# Shaping a minibinder for the reductase component of p-hydroxyphenylacetate 3-hydroxylase

The starting design is a 76-residue minibinder that lays its strands across loops, strands and a helical patch of its target, the reductase component of p-hydroxyphenylacetate 3-hydroxylase from Pseudomonadota. Nothing here is measured in a laboratory; all structures and effects on binding are computed.

Target sequence: MTATVRAQPPTFSSDEFRDALGMFATGVTVVTARSAGGALVGLTANSFNSVSLDPPLVLWSLARSAASMAALSTGSHYAINILAASQKDLAERFATKDIDRWAEVVFSEGLGGAPVLVGAAASFECFNRSRYDEGDHVIFVGEVERCTHTPGASPLLFHGGRFYTEHPL

Starting design: GELLDFVLDVLDDNDVEIYVFDFKTNEVAEYDKDDLKDLLEEDDDEVEDVQEYEDTNGNKYVTFWFGGKVFEVVLK

Structure prediction before any mutation:
């Protein structure tokens, strides 16, 4: 019998960890879904990443305490909307608590009834393939059933707590 | 506790549809009201992270974690 190797306790604070994570520039997404019960939800997230080309898989993560957790866990589908630079207001809207996030938002009905935001730089319509409880977050793996992009769109970027757009080097 | 009593009251006071995701089985299912009440009253786990919200169509929802599962209760 061999002893289990385990992670050592961190030598850094949560604030130090967030600061380090913030050095990784990301795109900005709004994840949109309809729960099993029909609830319409959307939230801003920057944890999106690719996983596989065949099958076409993506991932993202959500805090266990998020108000939308049940909707994202029970729904059959969700859309990952990669925001364009012109959509900074949508990024802020879907990160704001205690408002009607969906007021005046333009969207189409996507696969499984999941909303797809109009004007996104790209969209991934995902089957809700897998959900993994990991620490204080749930990892979602989506199997992409439909994807689109807007040629020439400039993506909305996030780095160091601020929004940017691309500028080619 | 107070969260358990709140959820039990929601189930007693309303017609509901109940959906669950089970992180152990990785499955979504519908749940029967009486089965949920039995689970909540007999299991040693706690009700956590109770959320209430209303959509733009006036539908009301109560969601919570219990026993490695997340529940969505739709109030009719």
């Amino acid at each position: 019998m061999t002893a289990t190797v385990r992670a050592q306790p961190p030598t850094f604070s949560s604030d130090e960890f967030r600061d380090a994570l913030g050095m990784f520039a990301t795109g900005v997404t709004v994840v949109t879904a309809r729960s099993a019960g029909g609830a319409l939800v959307g939230l801003t997230a920057n944890s999106f990443n690719s996983v596989s080309l065949d099958p076409p898989l993506v991932l993202w993560s959500l805090a266990r305490s998020a108000a939308s957790m049940a909707a994202l866990s029970t729904g059959s589908h969700y859309a990952i909307n990669i925001l364009a630079a012109s959509q900074k207001d949508l990024a802020e809207r879907f990160a704001t608590k205690d408002i009607d996030r969906w007021a005046e938002v333009v969207f189409s009905e996507g696969l499984g009834g999941a909303p797809v935001l109009v004007g996104a730089a790209a969209s991934f319509e995902c089957f809700n393939r897998s959900r993994y409880d990991e620490g204080d977050h749930v990892i979602f793996v989506g199997e992409v059933e439909r994807c689109t992009h807007t040629p020439g769109a400039s993506p909305l970027l996030f780095h160091g707590g601020r929004f940017y757009t691309e500028h080619p080097l | 506790g107070e969260l358990l009593d709140f959820v039990l009251d929601v189930l007693d006071d309303n017609d509901v549809e109940i959906y669950v995701f089970d992180f152990k089985t990785n499955e979504v299912a519908e749940y029967d009201k009486d089965d949920l009440k039995d689970l909540l009253e007999e299991d040693d786990d706690e009700v956590e992270d109770v959320q209430e919200y209303e959509d733009t169509n006036g539908n009301k929802y109560v969601t919570f974690w219990f026993g490695g599962k997340v529940f969505e209760v739709v109030l009719k």

The binder's Phe21, Phe23 and Trp65 together cover target Arg64, Met69, Ser73, Arg131, Asp133 and Val138. Binder Tyr19, Tyr61 and Glu72 meet the target stretch from Ser35 to Ala39, while binder Gln51 rests on target Ala67. Each step makes substitutions in the best binder so far, called the baseline.

## The aromatic patch and its borders

Q: Step 1 changes Phe23 to Asn, Thr56 to Met and Trp65 to Phe. Phe23 lies against target Arg131, Asp133 and Val138, and Thr56 grazes target Asp100. Trp65 covers target Arg64, Met69 and Val138 and hydrogen-bonds to the Arg64 backbone. Is this variant worth pursuing?

A: No, it is predicted to bind far worse, and no reliable pose emerges. Removing one ring and shrinking another probably sacrifices packing, though no substitution can be blamed alone.

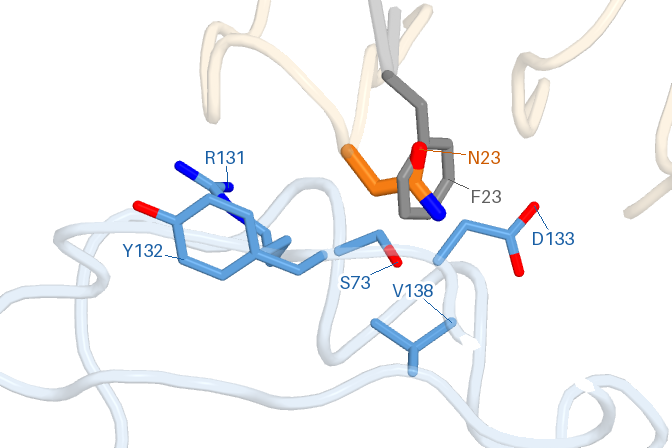
Phe23 to Asn is overlaid on the earlier pose, with the old side chain gray, the new one orange, and target residues including Arg131, Asp133 and Val138 blue. In every panel, a dashed line is a polar contact in that particular model; the text follows the consensus of the predictions, so the two can differ.

Q: Step 2 changes Asn26 to Gln, Asp49 to Glu and Thr56 to Gln. The old residues only brush the target, at Arg129 through Arg131, Ser65 and Asp100 respectively. Which ranks higher, variant or baseline?

A: The variant is predicted to bind more strongly and becomes the baseline. Gln26 rests on target Ser130 and hydrogen-bonds to the Arg131 backbone, Glu49 leans on target Ser65, and Gln56 hydrogen-bonds to target Asp100. Binder Glu48 also gains a salt bridge to target Arg64, and binder Val70 reaches target Ser73. Longer polar side chains seem to close gaps, but their separate contributions are unknown.

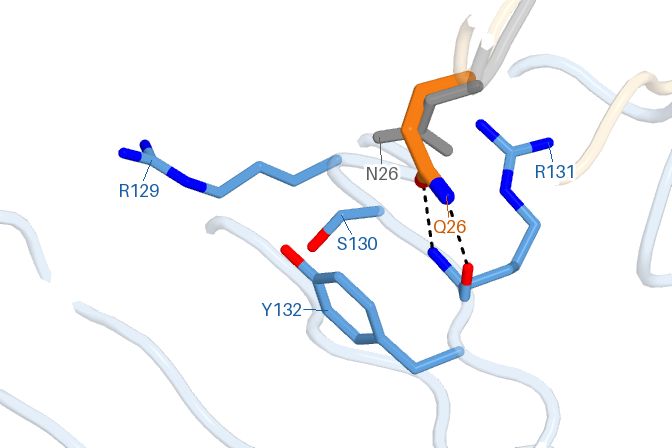
Asn26 to Gln is shown beside target Arg129, Ser130, Arg131 and Tyr132.

Q: Step 3 changes Gln51 to Glu. The glutamine touches target Ala67 and hydrogen-bonds to the backbone of target Ser65. Which way, if any, does binding move?

A: Predicted binding stays about level, and the baseline is kept. Glu51 still touches Ala67 but lacks the amide's donor and loses the hydrogen bond, suggesting that this bond adds little.

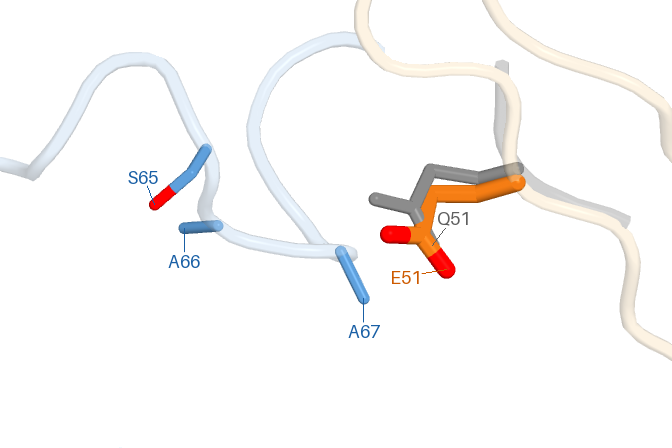
Gln51 to Glu is shown with target Ser65, Ala66 and Ala67.

Q: Step 4 changes Asp15 to Asn, Gln26 to Asn and Trp65 to Arg. Asp15 has no lasting target contact, Gln26 meets target Ser130 and Arg131, and Trp65 spans target Arg64, Met69, Asp133 and Val138. Is this one worth following up?

A: No, computed binding is far weaker, with no dependable pose. Arginine may be poorly suited to the nonpolar Met69 and Val138 and repelled by Arg64, although the other substitutions could contribute.

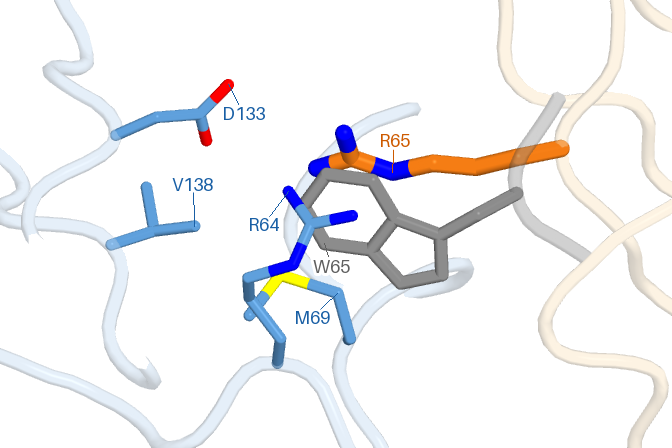
Trp65 to Arg is shown among target Arg64, Met69, Asp133 and Val138.

## The target's Ala36 loop and Arg131 strand

Q: Step 5 changes Tyr19 to Ile. The tyrosine lies over target Ala36 and Gly37. Which binds more strongly, variant or baseline?

A: The baseline does, by prediction, and it stays. Ile19 touches target Thr74 instead. Binder Asp55, Tyr61 and Glu72 gain contacts with target Ala39, Ser35 and Ala70 respectively, but Glu72 loses its hydrogen bond to Ser35, and binder Tyr53 and Val70 leave target Ala39 and Ser73. A flat ring probably covers this loop of small residues better than a branched chain.

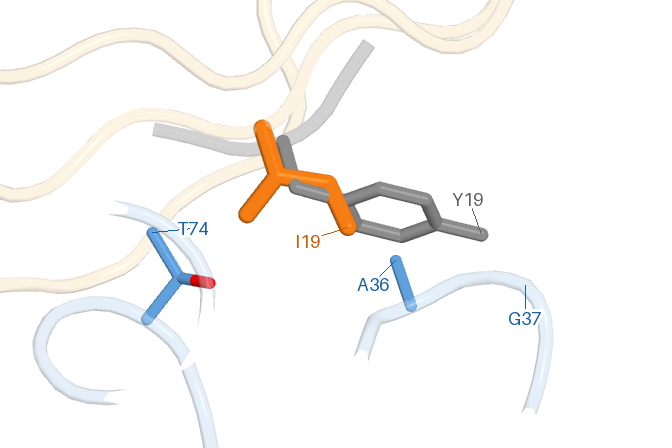
Tyr19 to Ile is shown near target Ala36, Gly37 and Thr74.

Q: Step 6 changes Phe21 to Leu, Gln26 to Leu and Glu48 to Gln. Phe21 sits against target Ser73 and Arg131, Gln26 bonds to the Arg131 backbone, and Glu48 pairs with target Arg64. In which direction, if any, does binding shift?

A: Sharply downward in the prediction, leaving the pose uncertain. Losing a ring, a hydrogen-bonding amide and a charge together plausibly loosens several parts of the interface.

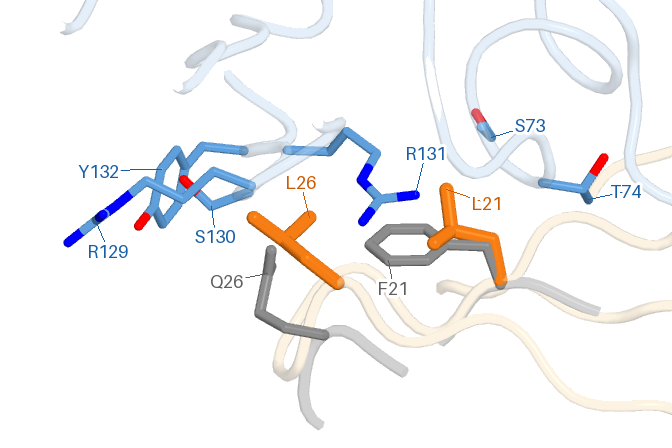
Phe21 to Leu and Gln26 to Leu are overlaid on the earlier pose beside target Ser73, Ser130 and Arg131.

## Around the target's Ser65 loop and neighboring helix

Q: Step 7 changes Gln51 to Ile, replacing the side chain that meets target Ser65 and Ala67. Is the variant worth pursuing?

A: Not for binding, which is predicted to be about unchanged, so the baseline stays. Ile51 keeps the Ala67 contact without the hydrogen bond, again suggesting that the bond is dispensable.

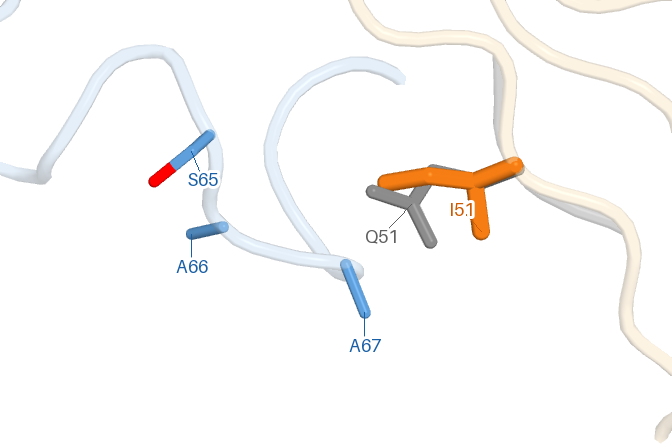
Gln51 to Ile is shown with target Ser65, Ala66 and Ala67.

Q: Step 8 changes Gln26 to Asn, Trp65 to Arg and Val70 to Ala. Gln26 meets target Ser130 and Arg131, Trp65 covers the patch around target Met69, and Val70 touches target Ala70 and Ser73. How do variant and baseline rank?

A: The baseline is predicted to bind far more strongly. The variant cannot be placed reliably. It shares two substitutions with step 4, so the cause may be shared, and the effect of trimming Val70 is unresolved.

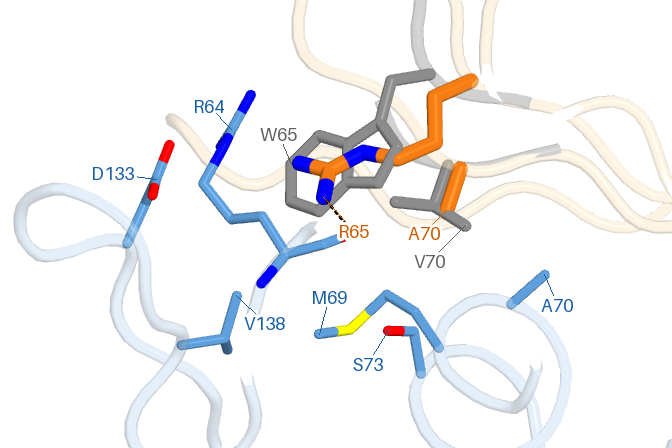
Trp65 to Arg and Val70 to Ala are shown with target Arg64, Met69, Ala70 and Val138.

Q: Step 9 changes Phe21 to Tyr, Gln26 to Arg and Glu48 to Lys. Phe21 and Gln26 both contact target Arg131, while Glu48 forms a salt bridge with target Arg64. Does binding move up, down or neither way?

A: Far down in the computation, with no trustworthy pose. New positive charges near target arginines are a likely burden, and the tyrosine's hydroxyl cannot be judged separately.

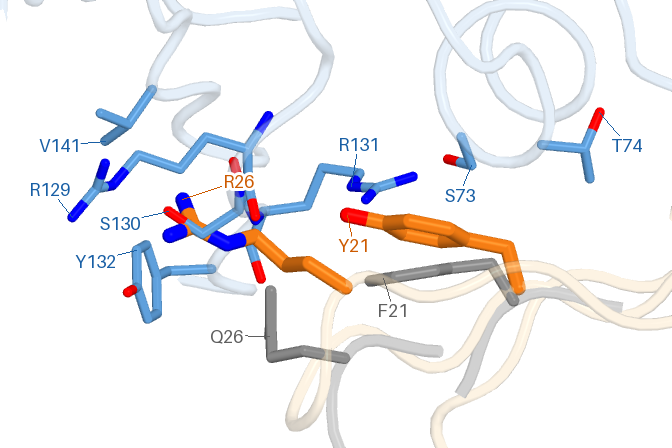
Phe21 to Tyr and Gln26 to Arg are overlaid on the earlier pose near target Ser73, Arg129 and Arg131.

Q: Step 10 changes Glu49 to Asp, Gln51 to Arg and Val74 to Ile. Glu49 leans on target Ser65, Gln51 meets target Ser65 and Ala67, and Val74 skims target Gly37. Does this variant merit pursuit?

A: No, it is expected to bind far worse. Asp49 only grazes target Arg64 and Ser65, Arg51 keeps the glutamine's contacts, and Ile74 settles on Gly37. Binder Tyr19 trades Gly37 for target Thr74, and binder Val70 leaves target Ser73. These modest shifts do not explain so large a drop.

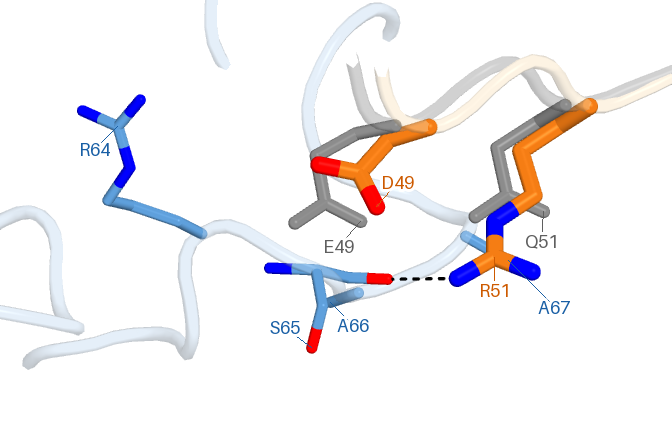
Gln51 to Arg and Glu49 to Asp are shown along target Arg64 through Ala67.

Q: Step 11 changes Tyr19 to Leu, Gln51 to Val and Trp65 to Gln. On the target, the old residues cover the Ala36 loop, the Ser65 loop and the Met69 patch respectively. Which design comes out ahead?

A: The baseline, by a wide predicted margin. The variant has no settled pose. Since isoleucine, branched like valine, is tolerated at binder position 51, the missing aromatic rings are the likelier cause.

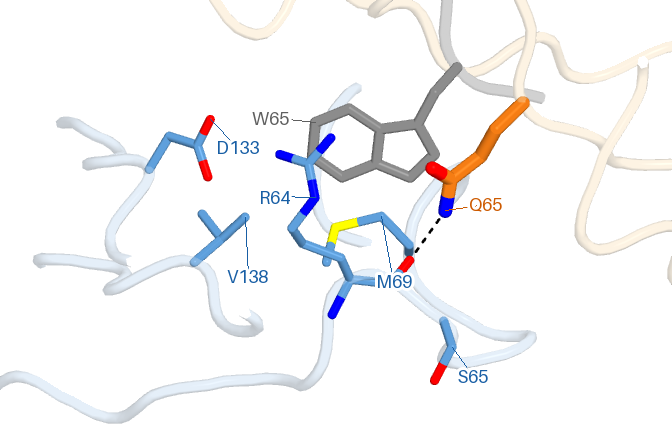
Trp65 to Gln is shown with target Arg64, Met69, Asp133 and Val138.

Q: Step 12 changes Phe21 to His, Gln26 to Ala and Val28 to Thr. Phe21 touches target Ser73 and Arg131, Gln26 bonds to the Arg131 backbone, and Val28 rests on target Thr74. What direction does any change in binding take?

A: Predicted binding falls steeply, and the binder's placement is unclear. Making two nonpolar positions more polar while removing the amide of Gln26 may weaken the fit.

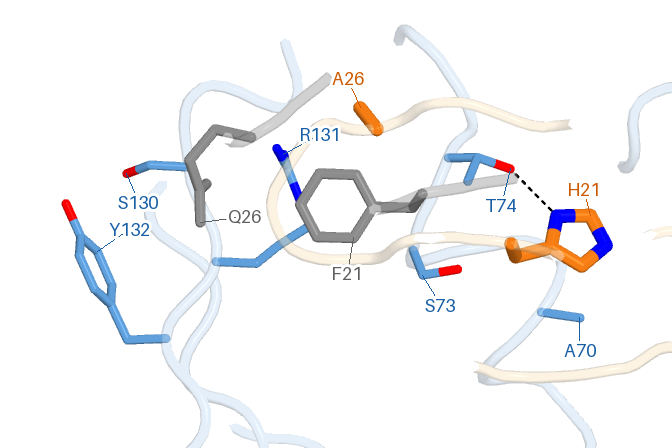
Phe21 to His and Gln26 to Ala are shown near target Ser73, Thr74, Ser130 and Arg131.

Q: Step 13 changes Gln51 to His. The glutamine bonds to the backbone of target Ser65 and touches target Ala67. Is this variant worth pursuing?

A: Yes, it is predicted to bind better and becomes the baseline. His51 keeps those contacts and adds target Ala66, while binder Val70 shifts from target Ser73 to Met69. The compact ring probably helps by covering more of the loop, as glutamine, glutamate, isoleucine and arginine all miss Ala66.

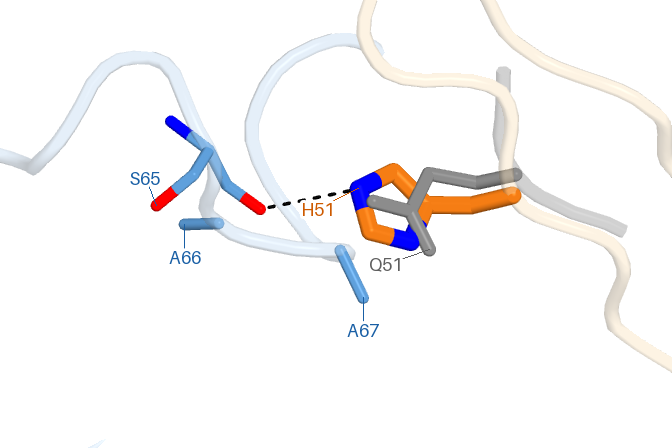
Gln51 to His is shown with target Ser65, Ala66 and Ala67.

## Across the binder's strands

Q: Step 14 changes Val20 to Tyr, Trp65 to Asp and Val70 to Leu. Val20 brushes target Thr74, Trp65 spans target Arg64, Met69, Asp133 and Val138, and Val70 touches target Met69 and Ala70. Which binds more strongly, variant or baseline?

A: The baseline is far stronger in the prediction. Tyr20 and Leu70 keep their predecessors' contacts, while Asp65 exchanges the tryptophan's for a salt bridge to Arg64. Binder Glu48 loses its own bridge to that arginine, and binder Phe23 leaves target Tyr132. A charge pair apparently cannot replace broad ring packing, though this substitution is not tested alone.

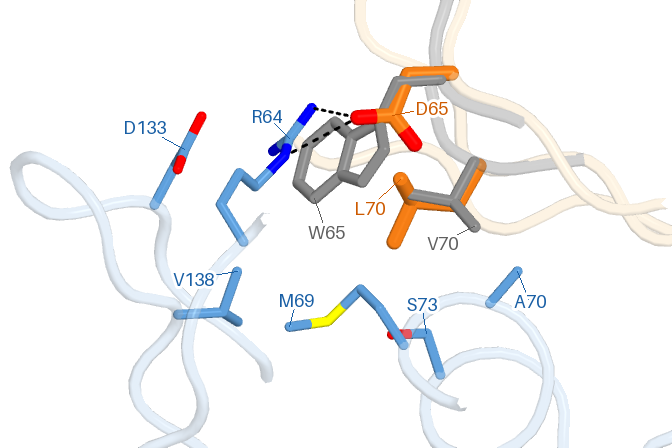
Val70 to Leu and Trp65 to Asp are shown with target Arg64, Met69, Ala70 and Val138.

Q: Step 15 changes His51 to Tyr, Trp65 to Gln and Glu72 to Asn. His51 lines target Ser65 through Ala67, Trp65 covers the target's Met69 patch, and Glu72 hydrogen-bonds to target Ser35 and the Gly37 backbone. Which way, if any, does binding go?

A: Modelled binding deteriorates greatly, and no reliable pose remains. Losing tryptophan is again a plausible cause, perhaps compounded by the shorter, neutral Asn72.

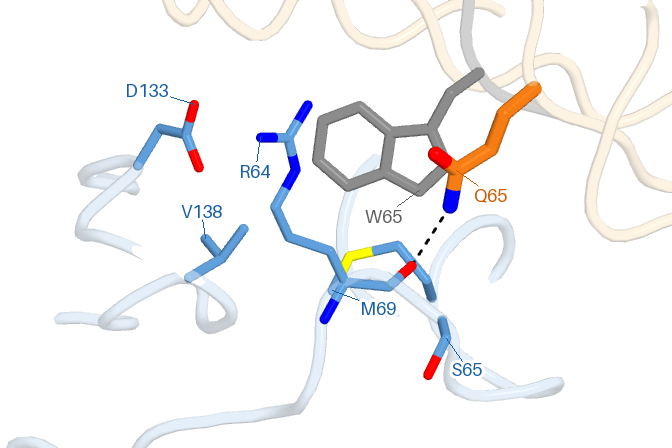
Trp65 to Gln is shown beside target Arg64, Ser65, Met69 and Val138.

Q: Step 16 changes Tyr19 to Asp, Phe23 to Trp and Val74 to Ala. Tyr19 covers target Ala36 and Gly37, Phe23 lies against target Arg131, Tyr132, Asp133 and Val138, and Val74 skims target Gly37. Is this one worth taking further?

A: No, predicted binding is far worse, and the pose is unresolved. Aspartate probably covers the loop poorly, and tryptophan may crowd the phenylalanine's site, but neither effect is isolated.

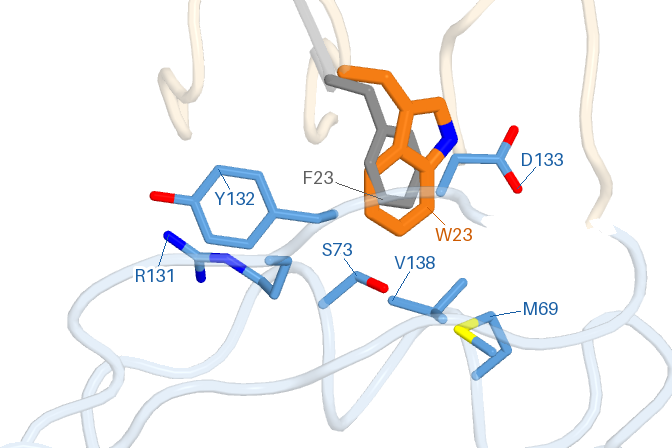
Phe23 to Trp is shown among target Arg131, Tyr132, Asp133 and Val138.

## The whole interface

The best design comes from step 13 and carries Asn26 to Gln, Asp49 to Glu, Gln51 to His and Thr56 to Gln. It is predicted to bind far better than the start, with a confidently modelled interface.

Final design: GELLDFVLDVLDDNDVEIYVFDFKTQEVAEYDKDDLKDLLEEDDDEVEEVHEYEDQNGNKYVTFWFGGKVFEVVLK

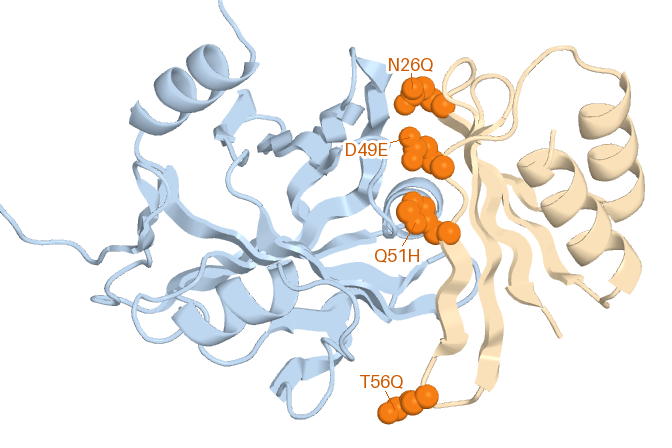
The final complex shows the target in pale blue and the binder in pale orange, with side chains that differ from the start as orange spheres.

The predictions favor an aromatic core of binder Phe21, Phe23 and Trp65 over the target surface around Met69, Arg131 and Val138, with binder Tyr19 on the target's Ala36 loop. Only Tyr19 is tested alone; the case for the other rings rests on combined substitutions. Binder Val28 and Val70 add nonpolar contact with the target's helical patch.

Around that core, they favor polar side chains with enough reach: binder Gln26, Glu49 and Gln56 as a group, alongside Glu48 paired with target Arg64 and Glu72 bonded to target Ser35 and Gly37. Binder position 51 tolerates glutamate or isoleucine, but histidine fares best.

The predictions argue against replacing the aromatic residues, shortening the polar contacts or putting positive charge near target Arg64 and Arg131.